# Side-chain replacements in a minibinder against a cyanobacterial GCN5-related N-acetyltransferase

The target was a GCN5-related N-acetyltransferase from Cyanobacteriota, possibly a single domain of the protein. Its binding site spanned helices, strands and loops, and mixed aromatic and aliphatic side chains with several glutamates.

Target sequence: MINLPIESDRLVIRKFIPADLEPYLEFMLDPDSTKYLAFEPEQKTSAGATDLFNYVVSSYAAENPAEIIHAYAIALKQDDRYVGSCGFSPYEPPDIYECYYSINQADRHKGYAYEAMQALIRALANTQAINELRAYCAPANLASIKLAQKLGMSDRGSAKHMHSGLDGVMYAIQLTN

Starting 67-residue minibinder: MKTLDELEELAKKRLSLKEALEIKAEFKELEAKENFEGDDAKRAKELGKYFTRVIASFISLSMASFS

Co-folded model of the target and the binder:
Amino acid sequence: MINLPIESDRLVIRKFIPADLEPYLEFMLDPDSTKYLAFEPEQKTSAGATDLFNYVVSSYAAENPAEIIHAYAIALKQDDRYVGSCGFSPYEPPDIYECYYSINQADRHKGYAYEAMQALIRALANTQAINELRAYCAPANLASIKLAQKLGMSDRGSAKHMHSGLDGVMYAIQLTN
Amino acid sequence: MKTLDELEELAKKRLSLKEALEIKAEFKELEAKENFEGDDAKRAKELGKYFTRVIASFISLSMASFS
Repeated sequence: MINLPIESDRLVIRKFIPADLEPYLEFMLDPDSTKYLAFEPEQKTSAGATDLFNYVVSSYAAENPAEIIHAYAIALKQDDRYVGSCGFSPYEPPDIYECYYSINQADRHKGYAYEAMQALIRALANTQAINELRAYCAPANLASIKLAQKLGMSDRGSAKHMHSGLDGVMYAIQLTN
Repeated sequence: MKTLDELEELAKKRLSLKEALEIKAEFKELEAKENFEGDDAKRAKELGKYFTRVIASFISLSMASFS
């Protein structure tokens, strides 16, 4: 669907590599980083988060493209250092997708999430395969909501996230045209 | 080993990540044993896509956020 790596001025979006595991765990095991995110207690353990990381990495080689997990590293272009993650997945087939974005604590407040997501959204729009891209945010996660607004996503109000069952607010952007 | 009908019935429930991973593994075993054709191939394809969506939603931080 998309060609990797996706580059911006300072960043690359690329597949996870083994060296990313340590900073990935740093995020997943940090209670402040995950407090607004919809993942299960098992995912917040070293073993559980490692299993998820490995599941994503092995998915990249899937023979069926529909089995690929589009979860990617955000890394600095200069030295390939992992600073966060972003991705997308089908939400309501054929053409409604959801996205996510996260930045590790030490690298926040440098505009990295905005820069990465602008590049990802542009690449997704160029595929012409996605009509609508959604971000489901915890209502208290003001930083995520502000980012969705800055990305040009429209407020669609309160909505239940279908797979997690959690109540949230939904932002969306149309990618056709 | 569960049948295609049984796996479709399980997919109607809201699944935990553990359940989705277990069911996806059973689905992959069934897919490896069976040579689905026609309508059954379409059903299997849609079911596989569904389990992947559910797992992806849990794995890739399904509520969008950064901190």

The binder met the target through its second and third helices and a C-terminal loop beginning at residue 61. Each mutant was made from, and compared with, the best design so far, termed the incumbent. All structures and outcomes were computed, and none was measured experimentally.

## 1. L17S/I23L/I59V/M63G

The L17S/I23L/I59V/M63G mutant was predicted to bind less avidly than the incumbent. In the starting design, binder L17 lay against target Q43, I59 against target L52, Y55, V56 and I69, and M63 against target Y136, H161 and L166. Shortening all three may have removed useful nonpolar surface, but the mutant could not be placed reliably enough to tell.

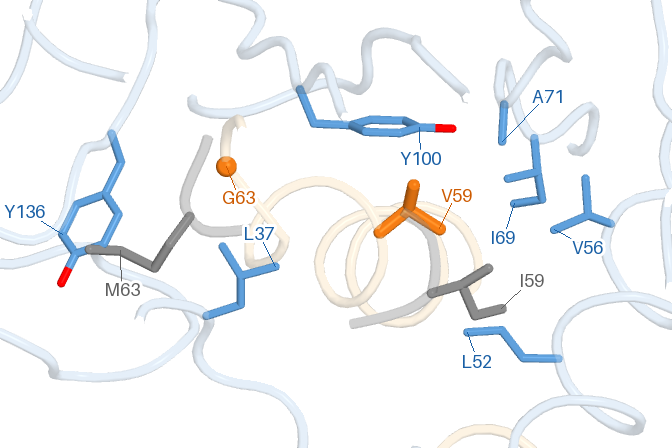
M63G and I59V with target residues including L52, V56, I69 and Y136, showing old side chains in gray, new ones in orange and target residues in blue. Throughout, dashed lines are the polar contacts of just the one model drawn; the text goes by what most predictions agree on, which may be fewer bonds.

## 2. L15I/M63A/A64T

Relative to the incumbent, L15I/M63A/A64T made the predicted interaction far weaker. Binder A64 had touched target Y101 and shared a backbone hydrogen bond with target Y136, while binder L15 only grazed the target. Branching at 64 and truncation at 63 might have disturbed the loop, although the new geometry was uncertain.

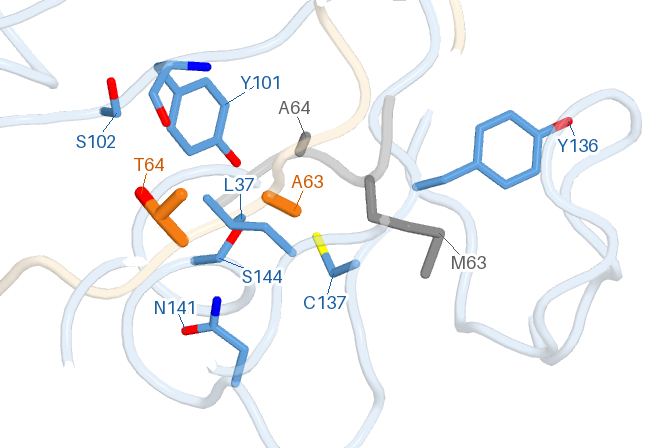
A64T and M63A laid onto the earlier design's pose, with target residues including Y101, Y136 and C137.

## 3. L21M/I55V/S57T/S65V

With L21M/I55V/S57T/S65V, the modelled complex seemed far more loosely bound. Binder L21 and I55 had both rested on target Y55, and binder S57 had hydrogen-bonded to target E98. The replacements at these sites were conservative, and without a dependable pose the contacts did not explain the large loss.

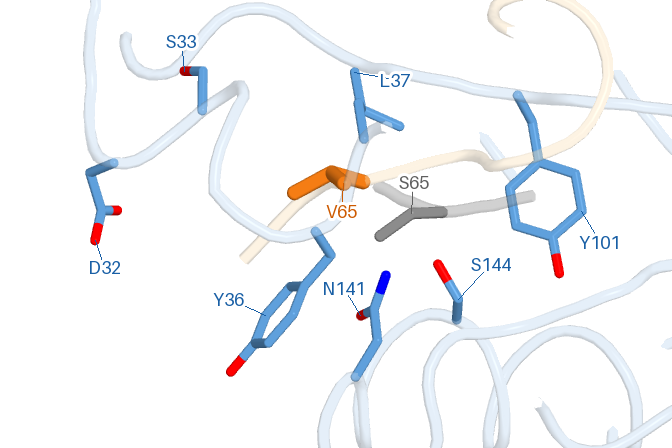
S65V with target residues including L37, Y101 and S144.

## 4. L17E/K24Q/S60Y

L17E/K24Q/S60Y gave a far worse predicted binder. Binder L17 had made a backbone hydrogen bond to target E40, so glutamate here could have met charge repulsion. Tyrosine also added bulk where binder S60 had adjoined target Y100. Both explanations were tentative, since no well-defined complex emerged.

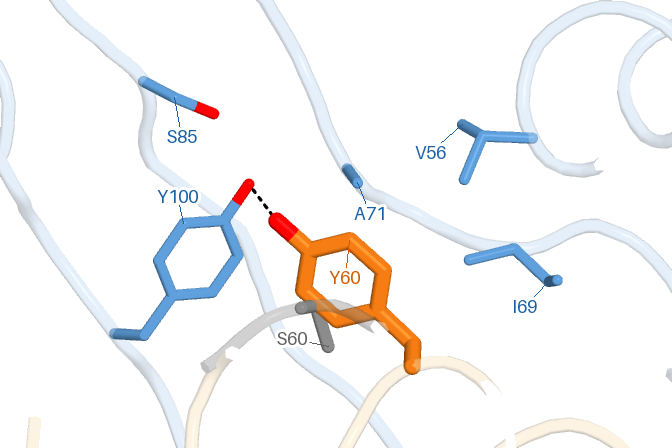
S60Y with target V56, I69, A71, S85 and Y100.

## 5. K24L/R53K/F66Y/S67E

The K24L/R53K/F66Y/S67E mutant was expected to bind less avidly than the incumbent. Binder R53 had leaned on target P90 and P93, and binder F66 on target Y101, S102 and L147. The tail acquired a phenolic hydroxyl and a negative charge, but its placement was uncertain and the cause of the loss stayed unknown.

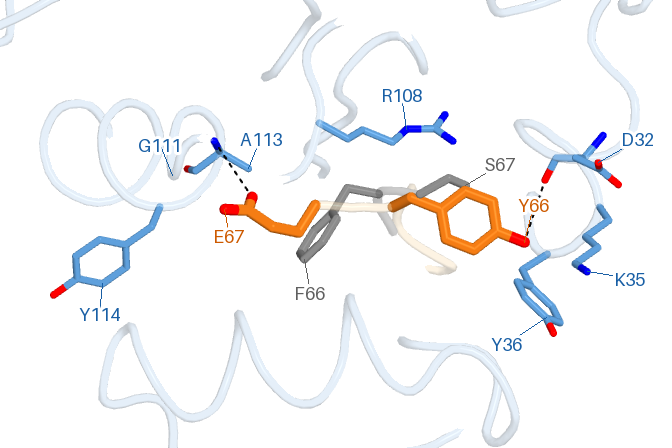
F66Y and S67E with target residues including D32, K35, Y36 and R108.

## 6. L17I/K18P/L21I/L61F

Relative to the incumbent, L17I/K18P/L21I/L61F made the computed interaction much weaker. Proline lacks an amide hydrogen and may have altered the start of binder helix 2, beside target E40 and E42. Binder L61 had contacted target L37, F39 and Y100. No trustworthy structure showed how phenylalanine fitted there, and no single replacement could be blamed.

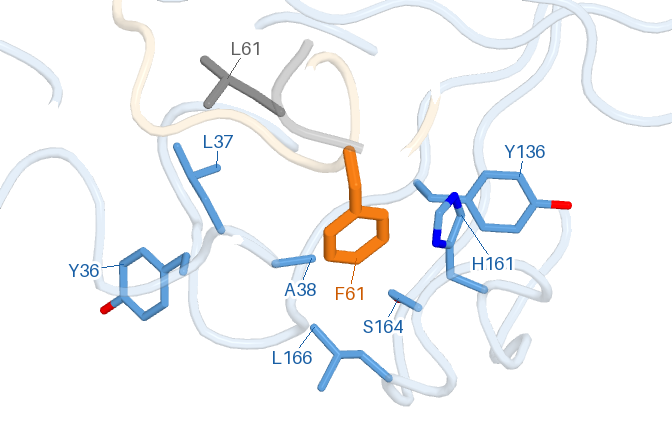
L61F with target residues including L37, A38, Y136 and H161.

## 7. L17Y/V54L/S60L

With L17Y/V54L/S60L, the predicted complex seemed more loosely bound. The original binder residues had sat near target Q43, H163 and Y100, respectively, and each was enlarged. Crowding was a plausible cause, though the binding mode was unresolved.

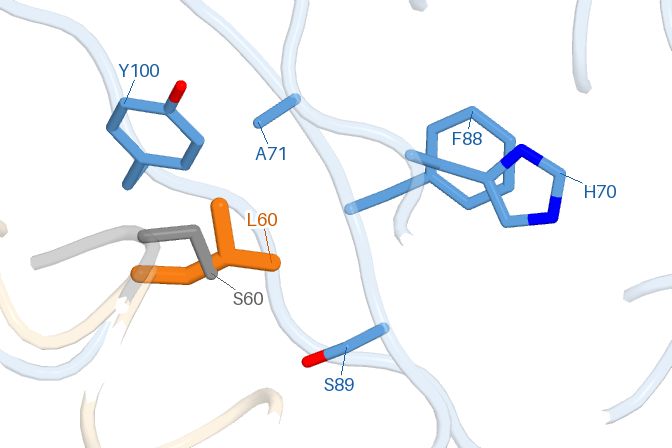
S60L with target H70, A71, F88, S89 and Y100.

## 8. R53V/S57R/F66W

R53V/S57R/F66W yielded a much worse binder by prediction, and the starting design remained the incumbent. Binder S57 had fitted beside target E98 and H163, where arginine may have been too long despite its complementary charge to the glutamate. The mutant had no reliable orientation, and the changes at binder 53 and 66 could also have contributed.

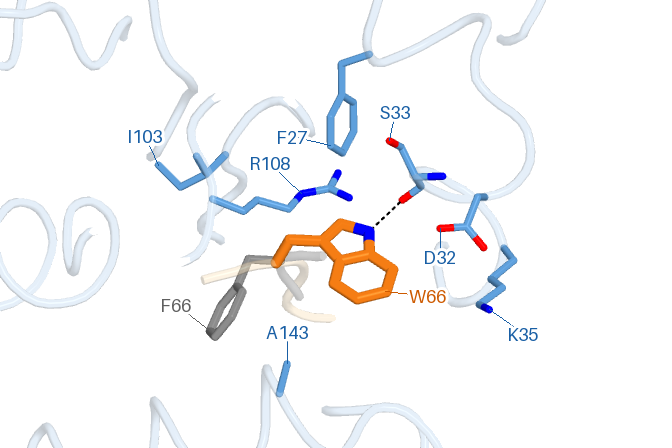
F66W with target residues including F27, K35, I103 and R108.

## 9. K24H/L61R/F66M

The K24H/L61R/F66M mutant was predicted to bind more avidly than the incumbent and took its place. Whereas binder K24 had only brushed target Y55, H24 packed against it and hydrogen-bonded to it, as a polar ring can. Binder R61 exchanged the leucine's nonpolar contacts for a salt bridge with target E40 and hydrogen bonds to the backbones of target A38 and H163. Binder M66 touched target A143 instead of the phenylalanine's partners.

Binder helix 2 also gained contacts with target E42, D51 and L52, while binder S57 lost its bond to target E98. The added polar contacts probably helped, but the three replacements were not tested separately.

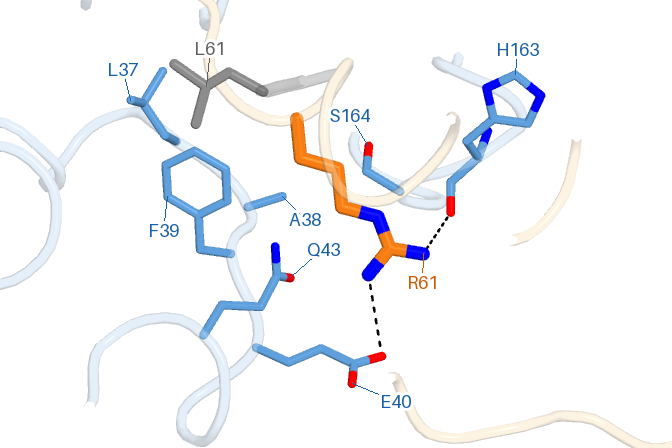
L61R with target residues including A38, E40 and H163.

## 10. I55M/S60G/M63Q/S65H

Relative to the incumbent, I55M/S60G/M63Q/S65H left the predicted interaction about as strong, and it was not retained. Binder M55 still met target Y55, and binder Q63 kept the methionine's contacts with target Y136 and C137. Binder H65 reached target Y36, whereas G60 gave up the serine's hydrogen bond to target E98. Gains and losses may have cancelled.

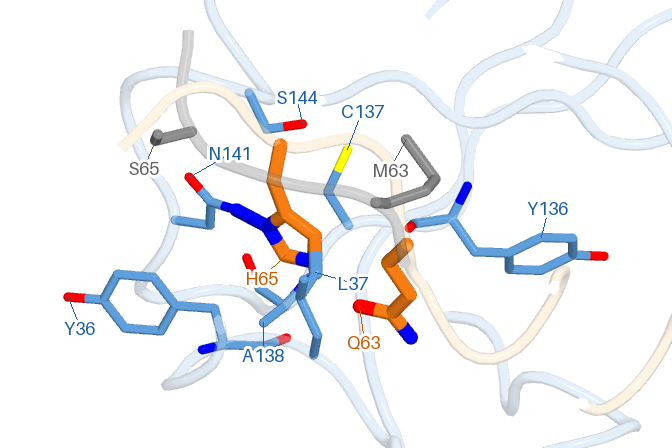
M63Q and S65H with target residues including Y36, Y136 and C137.

## 11. L21I/K49G/M63G/A64W

With L21I/K49G/M63G/A64W, the modelled complex seemed more tightly bound, and this mutant became the incumbent. Binder A64 had rested only on target Y101. W64 entered a largely nonpolar pocket including target Y101, A135, C137, L147, A148, L151 and M153, and hydrogen-bonded to the backbone of target C99. An indole suits such a site because it combines a broad hydrophobic face with a hydrogen-bond donor.

Binder I21 stayed on target Y55, both new glycines kept only marginal contacts, and binder R61 lost its salt bridge. Burial of W64 was the likeliest source of the gain, though it was not isolated. M63G and L21I had appeared in mutants 1 and 6, so those losses had not ruled out either replacement.

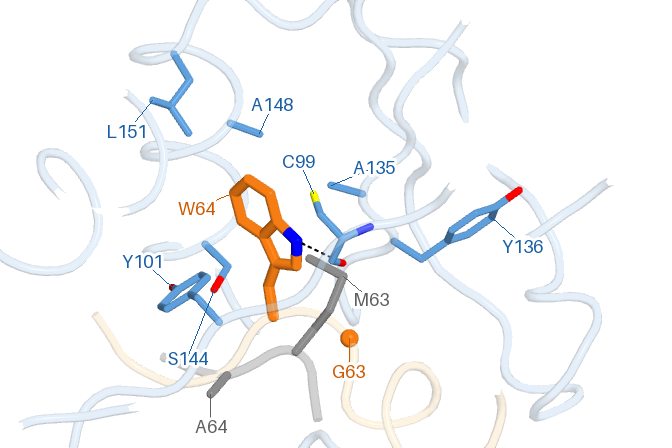
A64W and M63G with target residues including C99, Y101, A135 and L151.

## 12. S62I/W64F/M66A

S62I/W64F/M66A produced no clear change in predicted binding and was not carried forward. Binder F64 occupied much the same pocket as tryptophan, lacking the bond to target C99 but forming a backbone bond with target Y136. Binder residue 62 moved from target L37 and F39 to C137, A138, H161 and L166, while binder A66 kept only target R108. The pocket appeared to accept either aromatic residue, although I62 may have offset a loss.

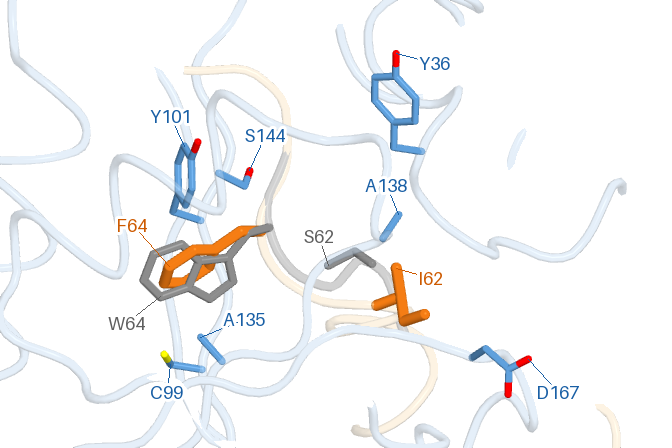
W64F and S62I with target residues including C99, Y101, A135 and A138.

## 13. S16T/G49A/M66F

The S16T/G49A/M66F mutant was expected to bind about as well as the incumbent, which was kept. Binder positions 16 and 49 remained at the fringe of the interface. Binder F66 touched target K35, Y36 and R108, as methionine had, and added D32, while binder K45 lost a backbone hydrogen bond to target N64. These small changes were consistent with the neutral outcome.

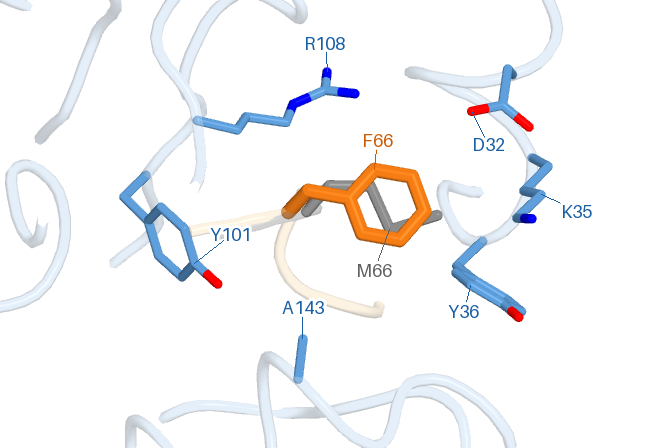
M66F with target residues including D32, K35, Y36 and R108.

## 14. F27L/K45Y/R53H/R61Y

Relative to the incumbent, F27L/K45Y/R53H/R61Y made the predicted interaction stronger, and all four replacements were carried forward. Binder R61 had lain along target A38, H163 and S164. Y61 instead lodged among target L37, A38, Y136, A138, H161 and L166 and hydrogen-bonded to the backbone of target D167, a setting suited to a ring with a polar tip. Binder Y45 added a hydrogen bond to target N64, H53 kept target P90 but not P93, and L27 made no lasting contact.

The pose also shifted, with binder K18 gaining a salt bridge to target E42 and binder E31 no longer close to the like-charged target E67. The improvement could therefore have reflected the tyrosines, the repositioning or both.

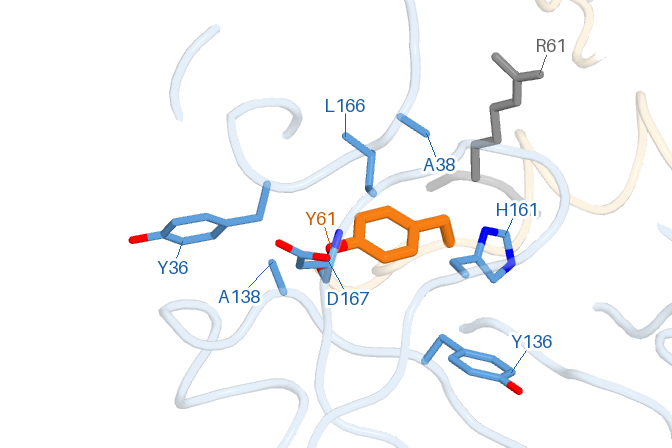
R61Y with target residues including A38, Y136, H161, L166 and D167.

## 15. L17F/S57Q/F58Y

With L17F/S57Q/F58Y, the computed complex seemed far more loosely bound, and the incumbent stood. Binder S57 had hydrogen-bonded to target E98 and H161, whereas the longer Q57 bonded to target H163 instead. Binder residue 58 left target A38, H163 and S164 for E40, and binder Y50 also lost contact with H163. Binder F17 added target L52, but disruption around the target's H161–S164 segment probably outweighed this.

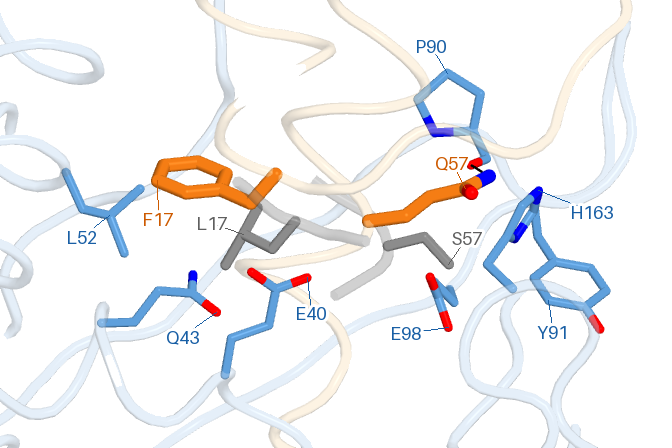
S57Q and L17F with target residues including Q43, L52, E98 and H163.

## Final design and the target's preferences

Mutant 14 was the best design overall and was predicted to bind far better than the start, from which it differed by L21I/K24H/F27L/K45Y/K49G/R53H/L61Y/M63G/A64W/F66M.

Final sequence: MKTLDELEELAKKRLSLKEAIEIHAELKELEAKENFEGDDAKRAYELGGYFTHVIASFISYSGWSMS

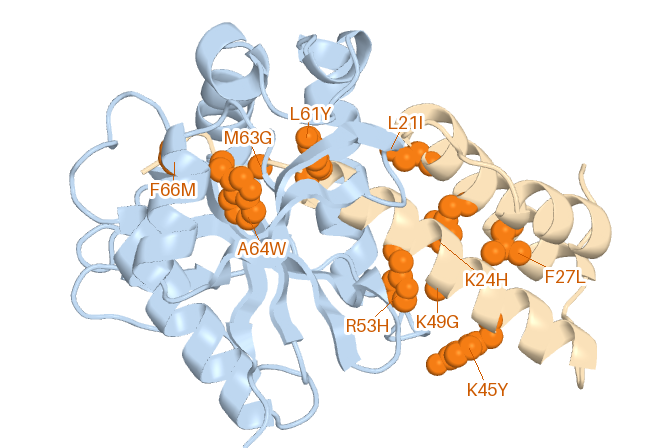
The final complex, with the target in pale blue, the binder in pale orange and side chains differing from the start as orange spheres.

The predictions favored aromatic residues in the binder's C-terminal loop, although every preference was inferred from grouped replacements. Tyrosine at 61 combined packing around target Y136, H161 and L166 with a hydrogen bond. Tryptophan or phenylalanine at 64, beside glycine at 63, could fill the pocket near target Y101 and L147. That burial was uncertain, however, because in the final model W64 showed only a backbone bond to target Y101. Binder position 66 appeared tolerant of methionine, alanine or phenylalanine.

Along the binder helices, the models favored aliphatic residues at 21 and 55 against target Y55, histidine at 24 bonding to target Y55 and E67, and tyrosine at 45 against target N64. Lysines at binder 18 and 28 complemented target E42 and E67.

The predictions also favored keeping binder L17 and F58, and small residues at 57 and 60 beside target E98. Every mutant that replaced L17 or S57, or put a bulky side chain at 60, was predicted to bind more weakly, making these the clearest changes to avoid.